# Mutating a nanobody against a bacterial PqqD family protein

The starting design is a nanobody (VHH) that sits against a largely helical face of a bacterial PqqD family protein, reaching it with all three CDR loops and part of its framework. All structures here are models, and every binding outcome is predicted from a modeled interface rather than measured.

Target sequence: MSDNESGTPRAKWSRSQRFRLTPAGRDAGNSYRQDIVASRAEAGRKSFDEARGAWAARLALEPTDGLYLGELLEAPRTIQEIVAALDGCGPQRSDVRPAIERLVHVRMMELVEPPPAPPAPRWRW

Starting nanobody: QVQLQESGGGLVQAGGSLRLSCAASGSISSFALMGWYRQAPGKQREFVAISDGALKAIAGSVKGRFTISRDNAKNTVYLQMNSLEPEDTAVYYCNVDRFGPEYWGQGTQVTVSA

This is the structural model for those sequences.
């Protein structure tokens, strides 16, 4: 796939491409959960938006990146799975792919090697 | 798209116990926060407890008396309420927070008589 096109490029990964967290991305995702949980316990001290912003500033990330990192803490996922999981959570569907591209570029996420094709049963009919 | 169903409220004498349950229908992120808030008449809704399944936070006013737990396989959060006091009388609301959008149950009444 082209590495640069003018305008909005179409997808350069297959629909089945999965992504996972790097060790840095896992640490970031876990720290996001810790900071958000702590902010809820501190009644009246921080809003959700303030806590998310402080987390992002500390890590040089965007405030919404916690959502994307969080979706990958338990398992690798495709972009379509991330889009479905975050439907109604704020990010628009068109925001997800550019965010994943950025998070791969800054080494918070990485591509997962596709699984091998299943063996064809040559002895069956 | 998440719907929440609370149960377990009711009338109990001071010193008694209740266990609240909240089941989420629909797909939630495995890292969404589930928890409990309460609102007494004429007061603002206040935080009680929240958990993501591994971490938890609990309001200081109920620490040591209330315990939150979660069954991720059932998308259900529980609030065990011990040593209840009349000041715990409120409508208790289940909350699911997907790190921005929040979903609320209809509430379940807890009434603690002296």
């Amino acid at each position: 796939m082209s590495d640069n096109e003018s305008g909005t490029p179409r997808a350069k990964w297959s629909r089945s491409q999965r992504f996972r967290l790097t060790p840095a991305g896992r640490d970031a995702g876990n720290s996001y959960r810790q900071d958000i949980v702590a902010s809820r316990a501190e009644a009246g001290r921080k809003s959700f938006d303030e806590a998310r912003g402080a987390w992002a500033a500390r890590l040089a990330l965007e405030p919404t990146d916690g959502l994307y990192l969080g979706e990958l803490l338990e398992a690798p996922r495709t972009i379509q799975e991330i889009v479905a999981a975050l439907d109604g959570c704020g990010p628009q569907r068109s925001d997800v792919r550019p965010a994943i591209e950025r998070l791969v570029h800054v080494r918070m996420m990485e591509l997962v090697e596709p699984p091998p094709a299943p063996p064809a049963p040559r002895w069956r009919w | 798209q998440v719907q929440l169903q609370e149960s377990g409220g009711g009338l109990v004498q001071a010193g008694g116990s209740l266990r609240l349950s909240c089941a989420a229908s629909g797909s939630i992120s495995s890292f969404a926060l589930m928890g409990w808030y309460r609102q007494a008449p004429g007061k603002q809704r206040e935080f009680v407890a929240i958990s993501d399944g591994a971490l938890k936070a609990i309001a200081g006013s109920v620490k040591g008396r209330f315990t939150i737990s979660r069954d991720n396989a059932k998308n259900t959060v529980y609030l065990q309420m011990n040593s209840l006091e009349p000041e715990d009388t409120a409508v208790y609301y289940c909350n699911v927070d997907r790190f921005g959008p929040e979903y609320w149950g209809q509430g379940t009444q807890v009434t603690v008589s002296a």

Residues are numbered sequentially along each chain, not by an antibody scheme.

In CDR1, binder F31 rests on target R33 and G70. In CDR2, I50 lies against target R40, L55 against target R33 and Q34, and D52 packs and forms a salt bridge with target R33. Framework F47 covers target R40 and A41. In CDR3, D97 forms a salt bridge with target R40, R98 hydrogen-bonds to the backbone of target D87 and touches C89, and F99 nestles against target I36, F48 and L67.

Each variant is built on the best design so far, called the current lead, and compared with it. The starting design is the first lead.

## L33->W

Which way does L33->W shift predicted affinity?

Downward, and the lead is unchanged. Binder L33, in CDR1, only grazes target I36 and V37. With tryptophan the model finds no reliable pose, which suggests that the large ring does not fit here.

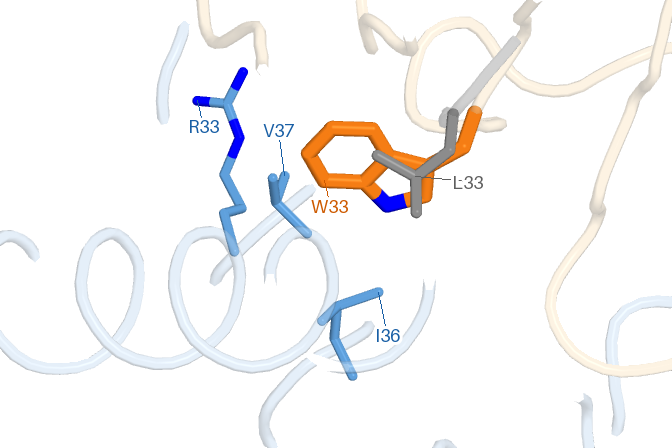
L33->W beside target R33, I36 and V37, with the old side chain in gray, the new one in orange and target residues in blue. Only one of the repeated predictions is pictured each time, with dashes for its possible hydrogen bonds; some don't hold up in repeat predictions, and the text doesn't count them.

## F31->I

If you tried F31->I, what would you anticipate for binding?

Essentially no predicted change, so F31 stays. Isoleucine keeps this CDR1 position against target G70 but loses the packing on target R33. A smaller hydrophobic side chain apparently serves about as well as phenylalanine.

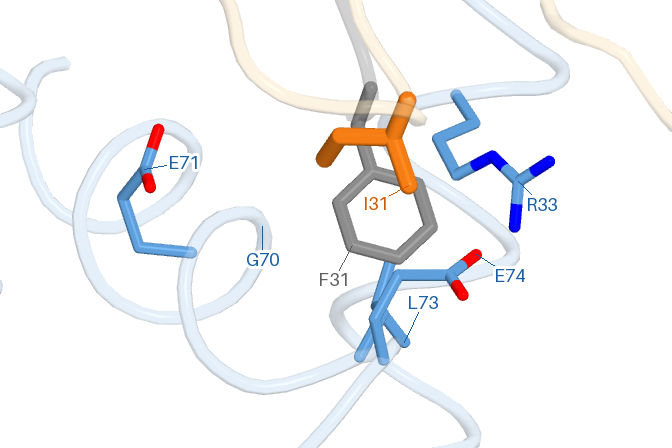
F31->I with target R33, G70, E71, L73 and E74.

## G100->Y

Does G100->Y damage the interface?

No, predicted binding holds, and the lead keeps G100. This CDR3 glycine hardly reaches target F48, whereas tyrosine packs against it and hydrogen-bonds to target D49. The contacts do not explain why these additions bring no gain.

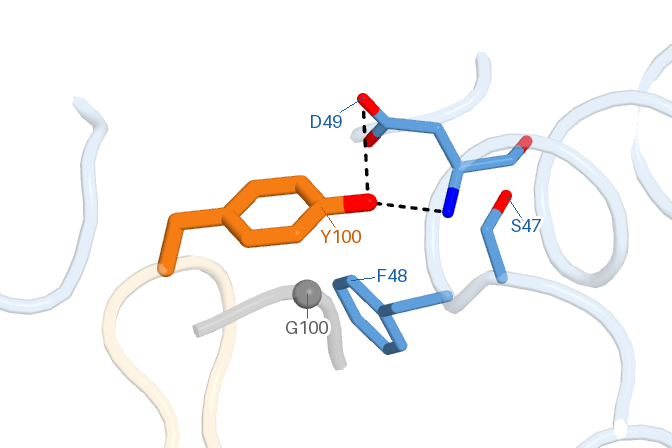
G100->Y with target S47, F48 and D49, the old binder overlaid on the new pose.

## L33->E

Up, down or flat: predicted binding after L33->E?

Down, so L33 remains. The leucine's light contact with target I36 and V37 gives way to an uncertain pose. Placing a carboxylate beside those hydrophobic side chains probably costs more than any attraction to nearby target R40 repays.

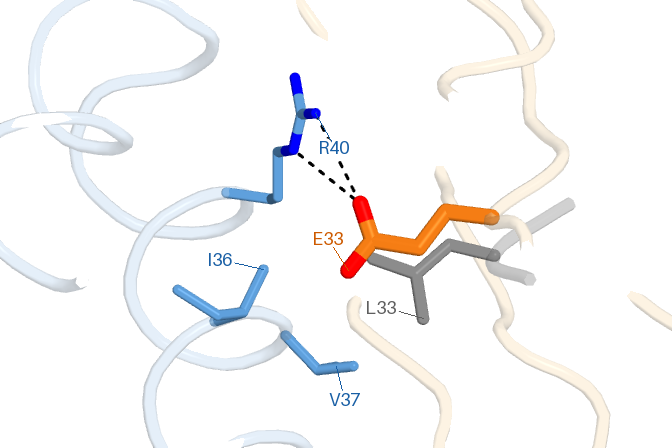
L33->E with target I36, V37 and R40.

## S30->N

Does S30->N improve predicted binding?

No, it is roughly neutral and is not kept. Neither serine nor asparagine holds a steady target contact from this CDR1 position, so exchanging these small polar residues likely matters little.

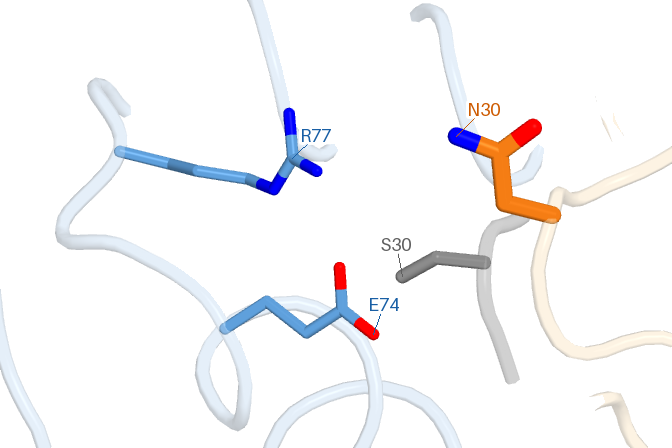
S30->N with target E74 and R77.

## D97->N

Does the D97->N variant show higher predicted affinity than the current lead?

No, the two are comparable, and D97 stays. Asparagine preserves the shape of this CDR3 residue but removes its charge, losing the salt bridge to target R40 with nothing in its place. That bridge seems to contribute little overall.

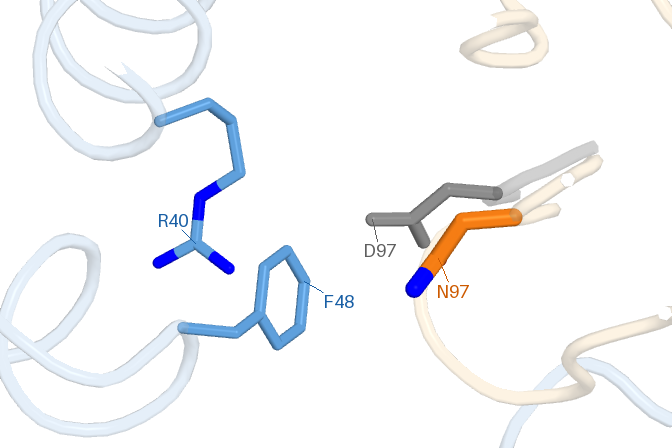
D97->N with target R40 and F48.

## R98->V

In which direction is R98->V expected to move affinity?

Neither direction, and the lead stands. Binder R98 reaches from CDR3 to a target loop, hydrogen-bonding to the D87 backbone and packing on C89. The short valine makes no lasting contact, so those interactions appear dispensable in this design.

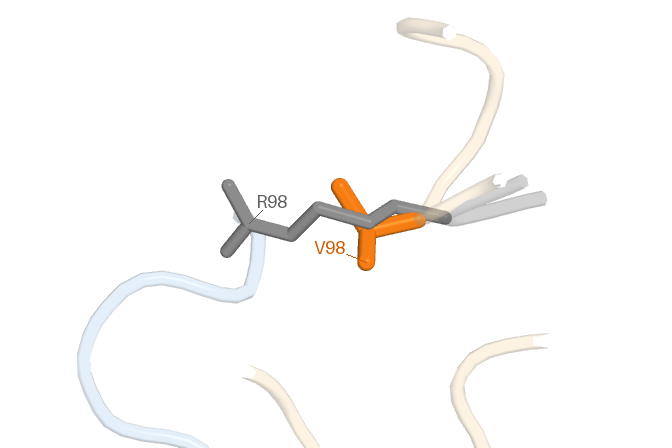
R98->V with the old binder overlaid on the new pose and no target residue near enough to draw.

## Y103->K

What would you expect of binding if you made Y103->K?

Much the same predicted binding, so Y103 is retained. This CDR3 position has no consistent target contact with either side chain, which probably explains why it tolerates a switch from aromatic to charged.

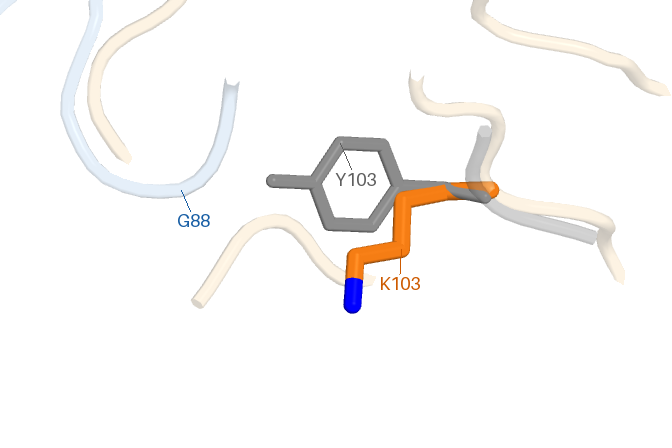
Y103->K with target G88.

## S30->N and I50->W

Do S30->N and I50->W together harm the interface?

Yes, predicted binding suffers, and neither is kept. Binder S30 has no steady contact, while I50 in CDR2 packs on target R40; the double variant has no dependable pose. Because S30->N alone is neutral, tryptophan is the likely cause, perhaps by crowding target R40.

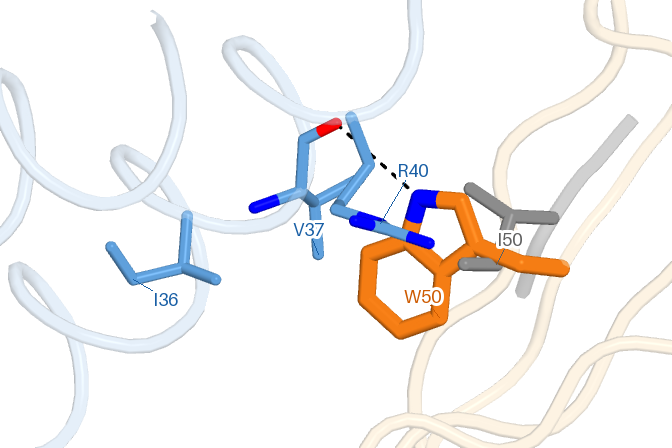
I50->W with target I36, V37 and R40.

## I50->K

Is predicted binding up, down or flat after I50->K?

Down, and I50 stays. The model can no longer place the binder with confidence. Lysine puts a positive charge where isoleucine offers a nonpolar surface to target R40, so repulsion is a plausible reason.

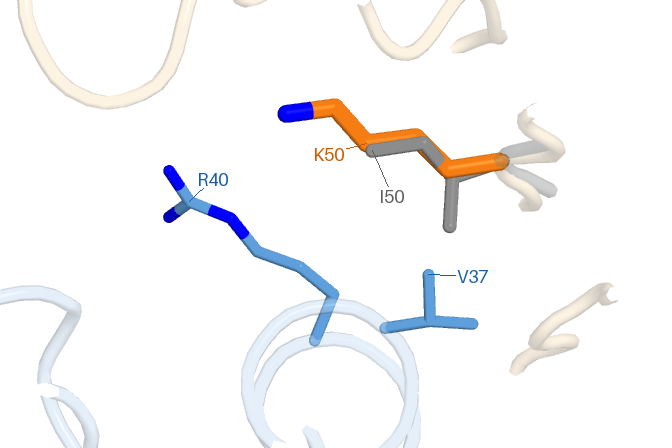
I50->K with target V37 and R40.

## D52->K

Is D52->K predicted to improve binding?

No, it makes predicted binding worse and is dropped. Binder D52 in CDR2 packs and forms a salt bridge with target R33, whereas the lysine variant settles into no clear pose. Reversing the charge probably turns attraction into repulsion.

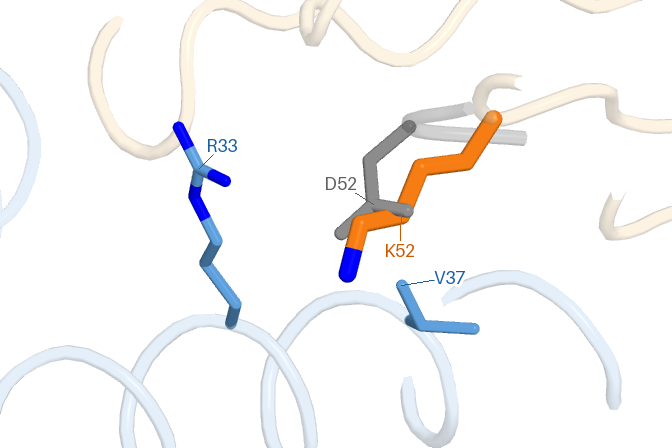
D52->K with target R33 and V37.

## L55->N

Does the L55->N variant have greater predicted affinity than the current lead?

Yes, and it becomes the new lead. At this CDR2 position, leucine lies against target R33 and Q34, while asparagine lies against Q34 and V37. Binder D52 also gains packing on target V37. The more polar side chain may suit the neighboring glutamine and let the loop settle closer to the helix.

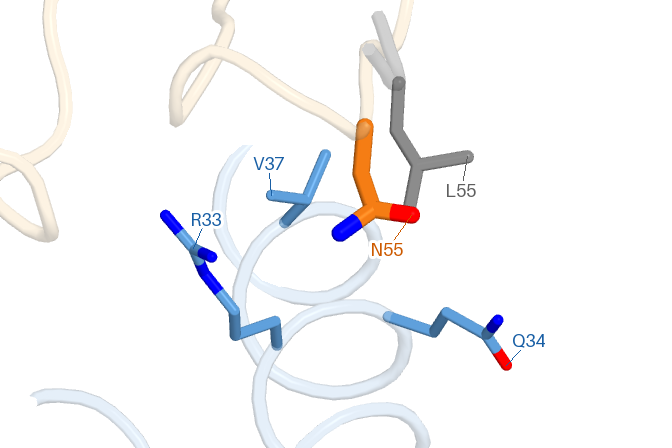
L55->N with target R33, Q34 and V37.

## A57->L

Which way would A57->L move predicted affinity?

Downward, so the lead keeps A57. This CDR2 alanine just brushes target V37 and A41. Leucine packs on V37, but the pose shifts. Binder Y37 gains a hydrogen bond to the backbone of target R40, while binder F31 leaves target G70, and D52 loses its packing and backbone hydrogen bond with target R33. The added bulk seems to lever the binder away from more useful contacts.

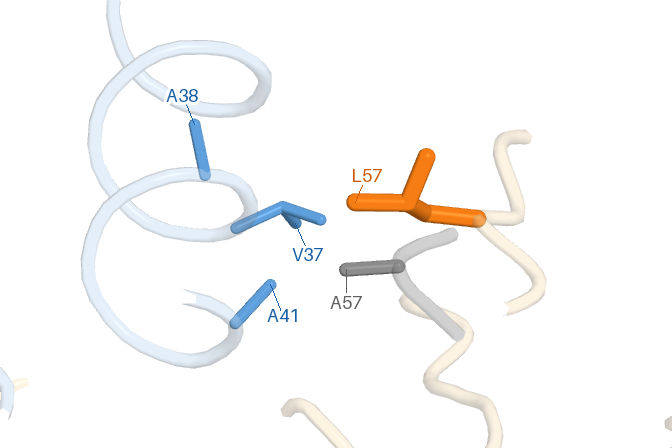
A57->L with target V37, A38 and A41.

## L33->I

If you tried L33->I, how would you expect binding to respond?

With essentially no predicted change, so L33 stays. In the current lead, this leucine packs on target I36 and R40. Isoleucine keeps only the I36 contact, while binder I50 picks up target V37. Unlike tryptophan or glutamate, it preserves both size and hydrophobicity, which may be what this site needs.

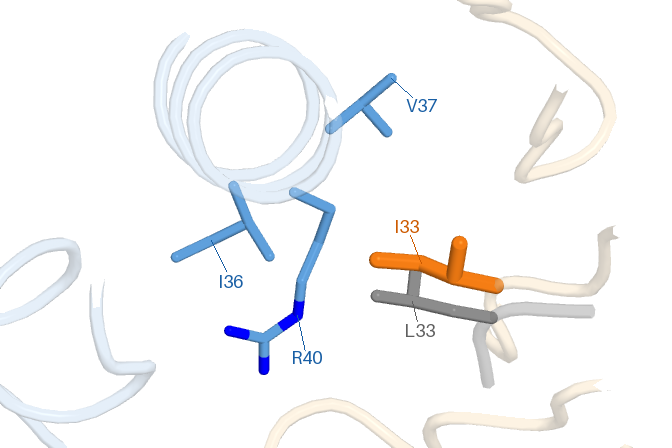
L33->I with target I36, V37 and R40.

## F31->W

Does F31->W weaken the interface?

No, predicted binding improves greatly, and this variant takes the lead. Phenylalanine touches target R33 and G70. Tryptophan keeps both, extends to target Y32 and L67, and hydrogen-bonds to target E71. Elsewhere, binder Y37 gains a hydrogen bond to target R45, F47 packs on target R40, and F99 reaches target L86.

Target G70 has no side chain, which probably leaves room for a broad ring. Tryptophan can fill that space and also offer an NH donor, something neither phenylalanine nor isoleucine can do.

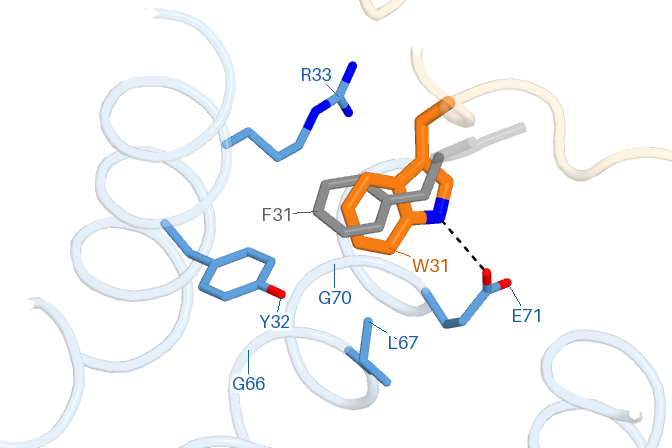
F31->W with target Y32, R33, G66, L67, G70 and E71.

## W31->Y and D52->P

Up, down or flat: predicted binding after W31->Y with D52->P?

Sharply down, with no reliable pose, and both are discarded. Tyrosine replaces the ring that spans target Y32, R33, L67 and G70 and bonds to E71. Proline replaces the aspartate that touches target V37 and holds target R33 by a salt bridge and a backbone hydrogen bond. Either change could be costly, and this variant cannot separate them.

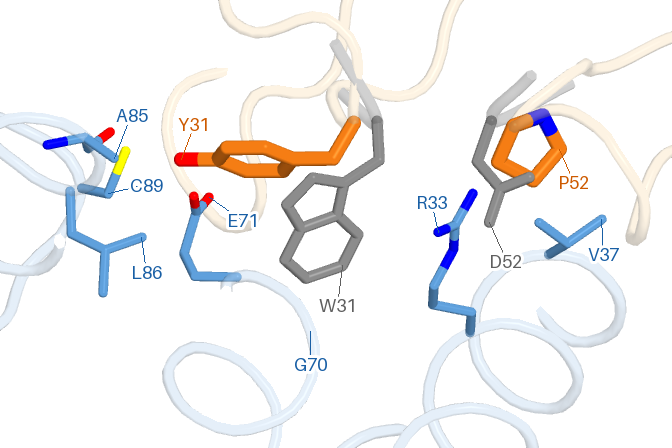
W31->Y and D52->P with target R33, V37, G70, E71, A85, L86 and C89, the variant overlaid on the earlier design's pose.

## A54->V and P101->H

Do A54->V and P101->H together improve predicted binding?

Yes, and both pass into the new lead. CDR2 position 54 only skims target R33 as either alanine or valine. In CDR3, proline scarcely meets target G88, whereas histidine packs on target C89 and hydrogen-bonds to its backbone. Binder R98 also gains a hydrogen bond to the backbone of target A85. The contacts point toward a better grip on this target loop, but neither mutation is tested alone.

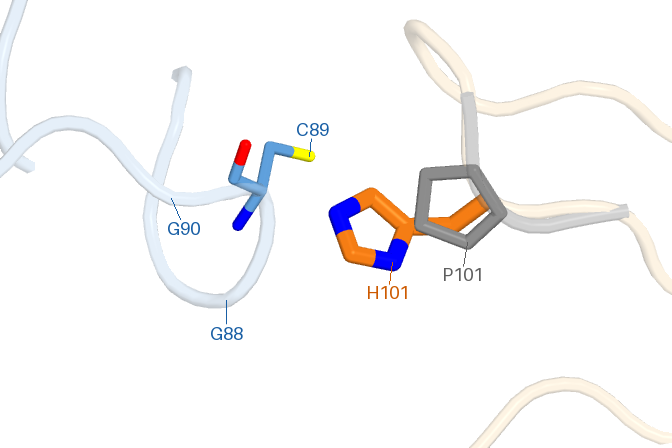
P101->H with target G88, C89 and G90.

## I50->M and D97->M

Does the variant with I50->M and D97->M exceed the current lead in predicted affinity?

No, it falls far below, and the lead is unchanged. Binder M50 packs on target R40 as isoleucine does. D97 by now only grazes target R40, R45 and F48, while M97 packs on R40 and F48. Binder L33 gains target V37, and E102 forms a salt bridge with target R40.

However, binder W31 loses its packing on target E71, Y37 its hydrogen bond to target R45, and D52 its backbone hydrogen bond with target R33. These losses may outweigh the gains, though neither methionine can be singled out.

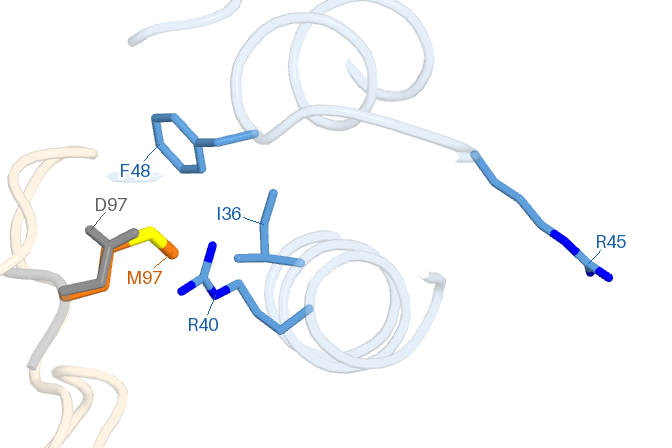
D97->M with target I36, R40, R45 and F48.

## L33->H and D52->A

In which direction do L33->H and D52->A shift predicted affinity?

Steeply downward, so neither is adopted. The variant has no trustworthy pose. Histidine brings a polar ring to where leucine packs on target I36 and R40, and alanine removes the charge that pairs with target R33. Both fit earlier setbacks at these positions, but their separate effects are unknown.

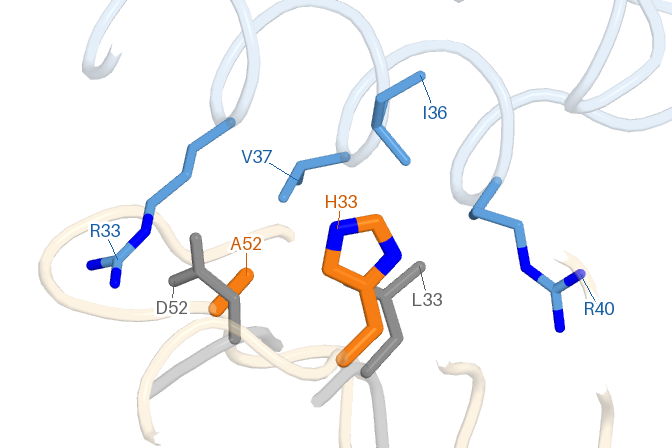
L33->H and D52->A with target R33, I36, V37 and R40.

## The final design

The best design carries F31->W, A54->V, L55->N and P101->H. Its predicted binding is far better than the start's, and its interface is modeled with confidence.

Final nanobody: QVQLQESGGGLVQAGGSLRLSCAASGSISSWALMGWYRQAPGKQREFVAISDGVNKAIAGSVKGRFTISRDNAKNTVYLQMNSLEPEDTAVYYCNVDRFGHEYWGQGTQVTVSA

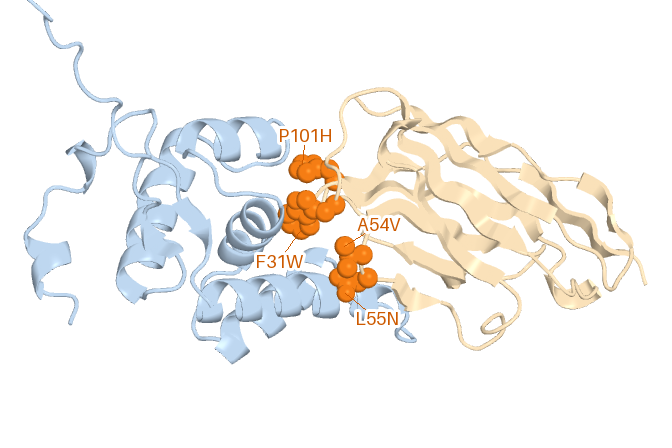
The whole final complex, with the target in pale blue, the binder in pale orange and the side chains that differ from the start as orange spheres.

## What this target wants from a binder

The predictions most strongly favor tryptophan at binder position 31, lying among target Y32, R33, L67, G70 and E74 and hydrogen-bonding to E71. Along the helix bearing target R33 to R40, they favor aspartate at binder position 52, asparagine at 55, leucine or isoleucine at 33, isoleucine at 50 and a small residue at 57.

In CDR3, they favor H101 against target C89, supported only in combination with V54. Binder F99 and framework F47 supply aromatic packing, and framework Y37 bonds to target R45, though none of these is tested by mutation.

The predictions disfavor positive charge facing target R33 or R40, extra bulk at binder positions 33, 50 and 57, and negative charge at 33. Every variant that replaces binder D52 fares worse. The single mutations tried at binder positions 30, 97, 98, 100 and 103 make little predicted difference, even when contacts come or go. Added contacts appear most useful when they leave the hold on target R33 and the site around G70 intact.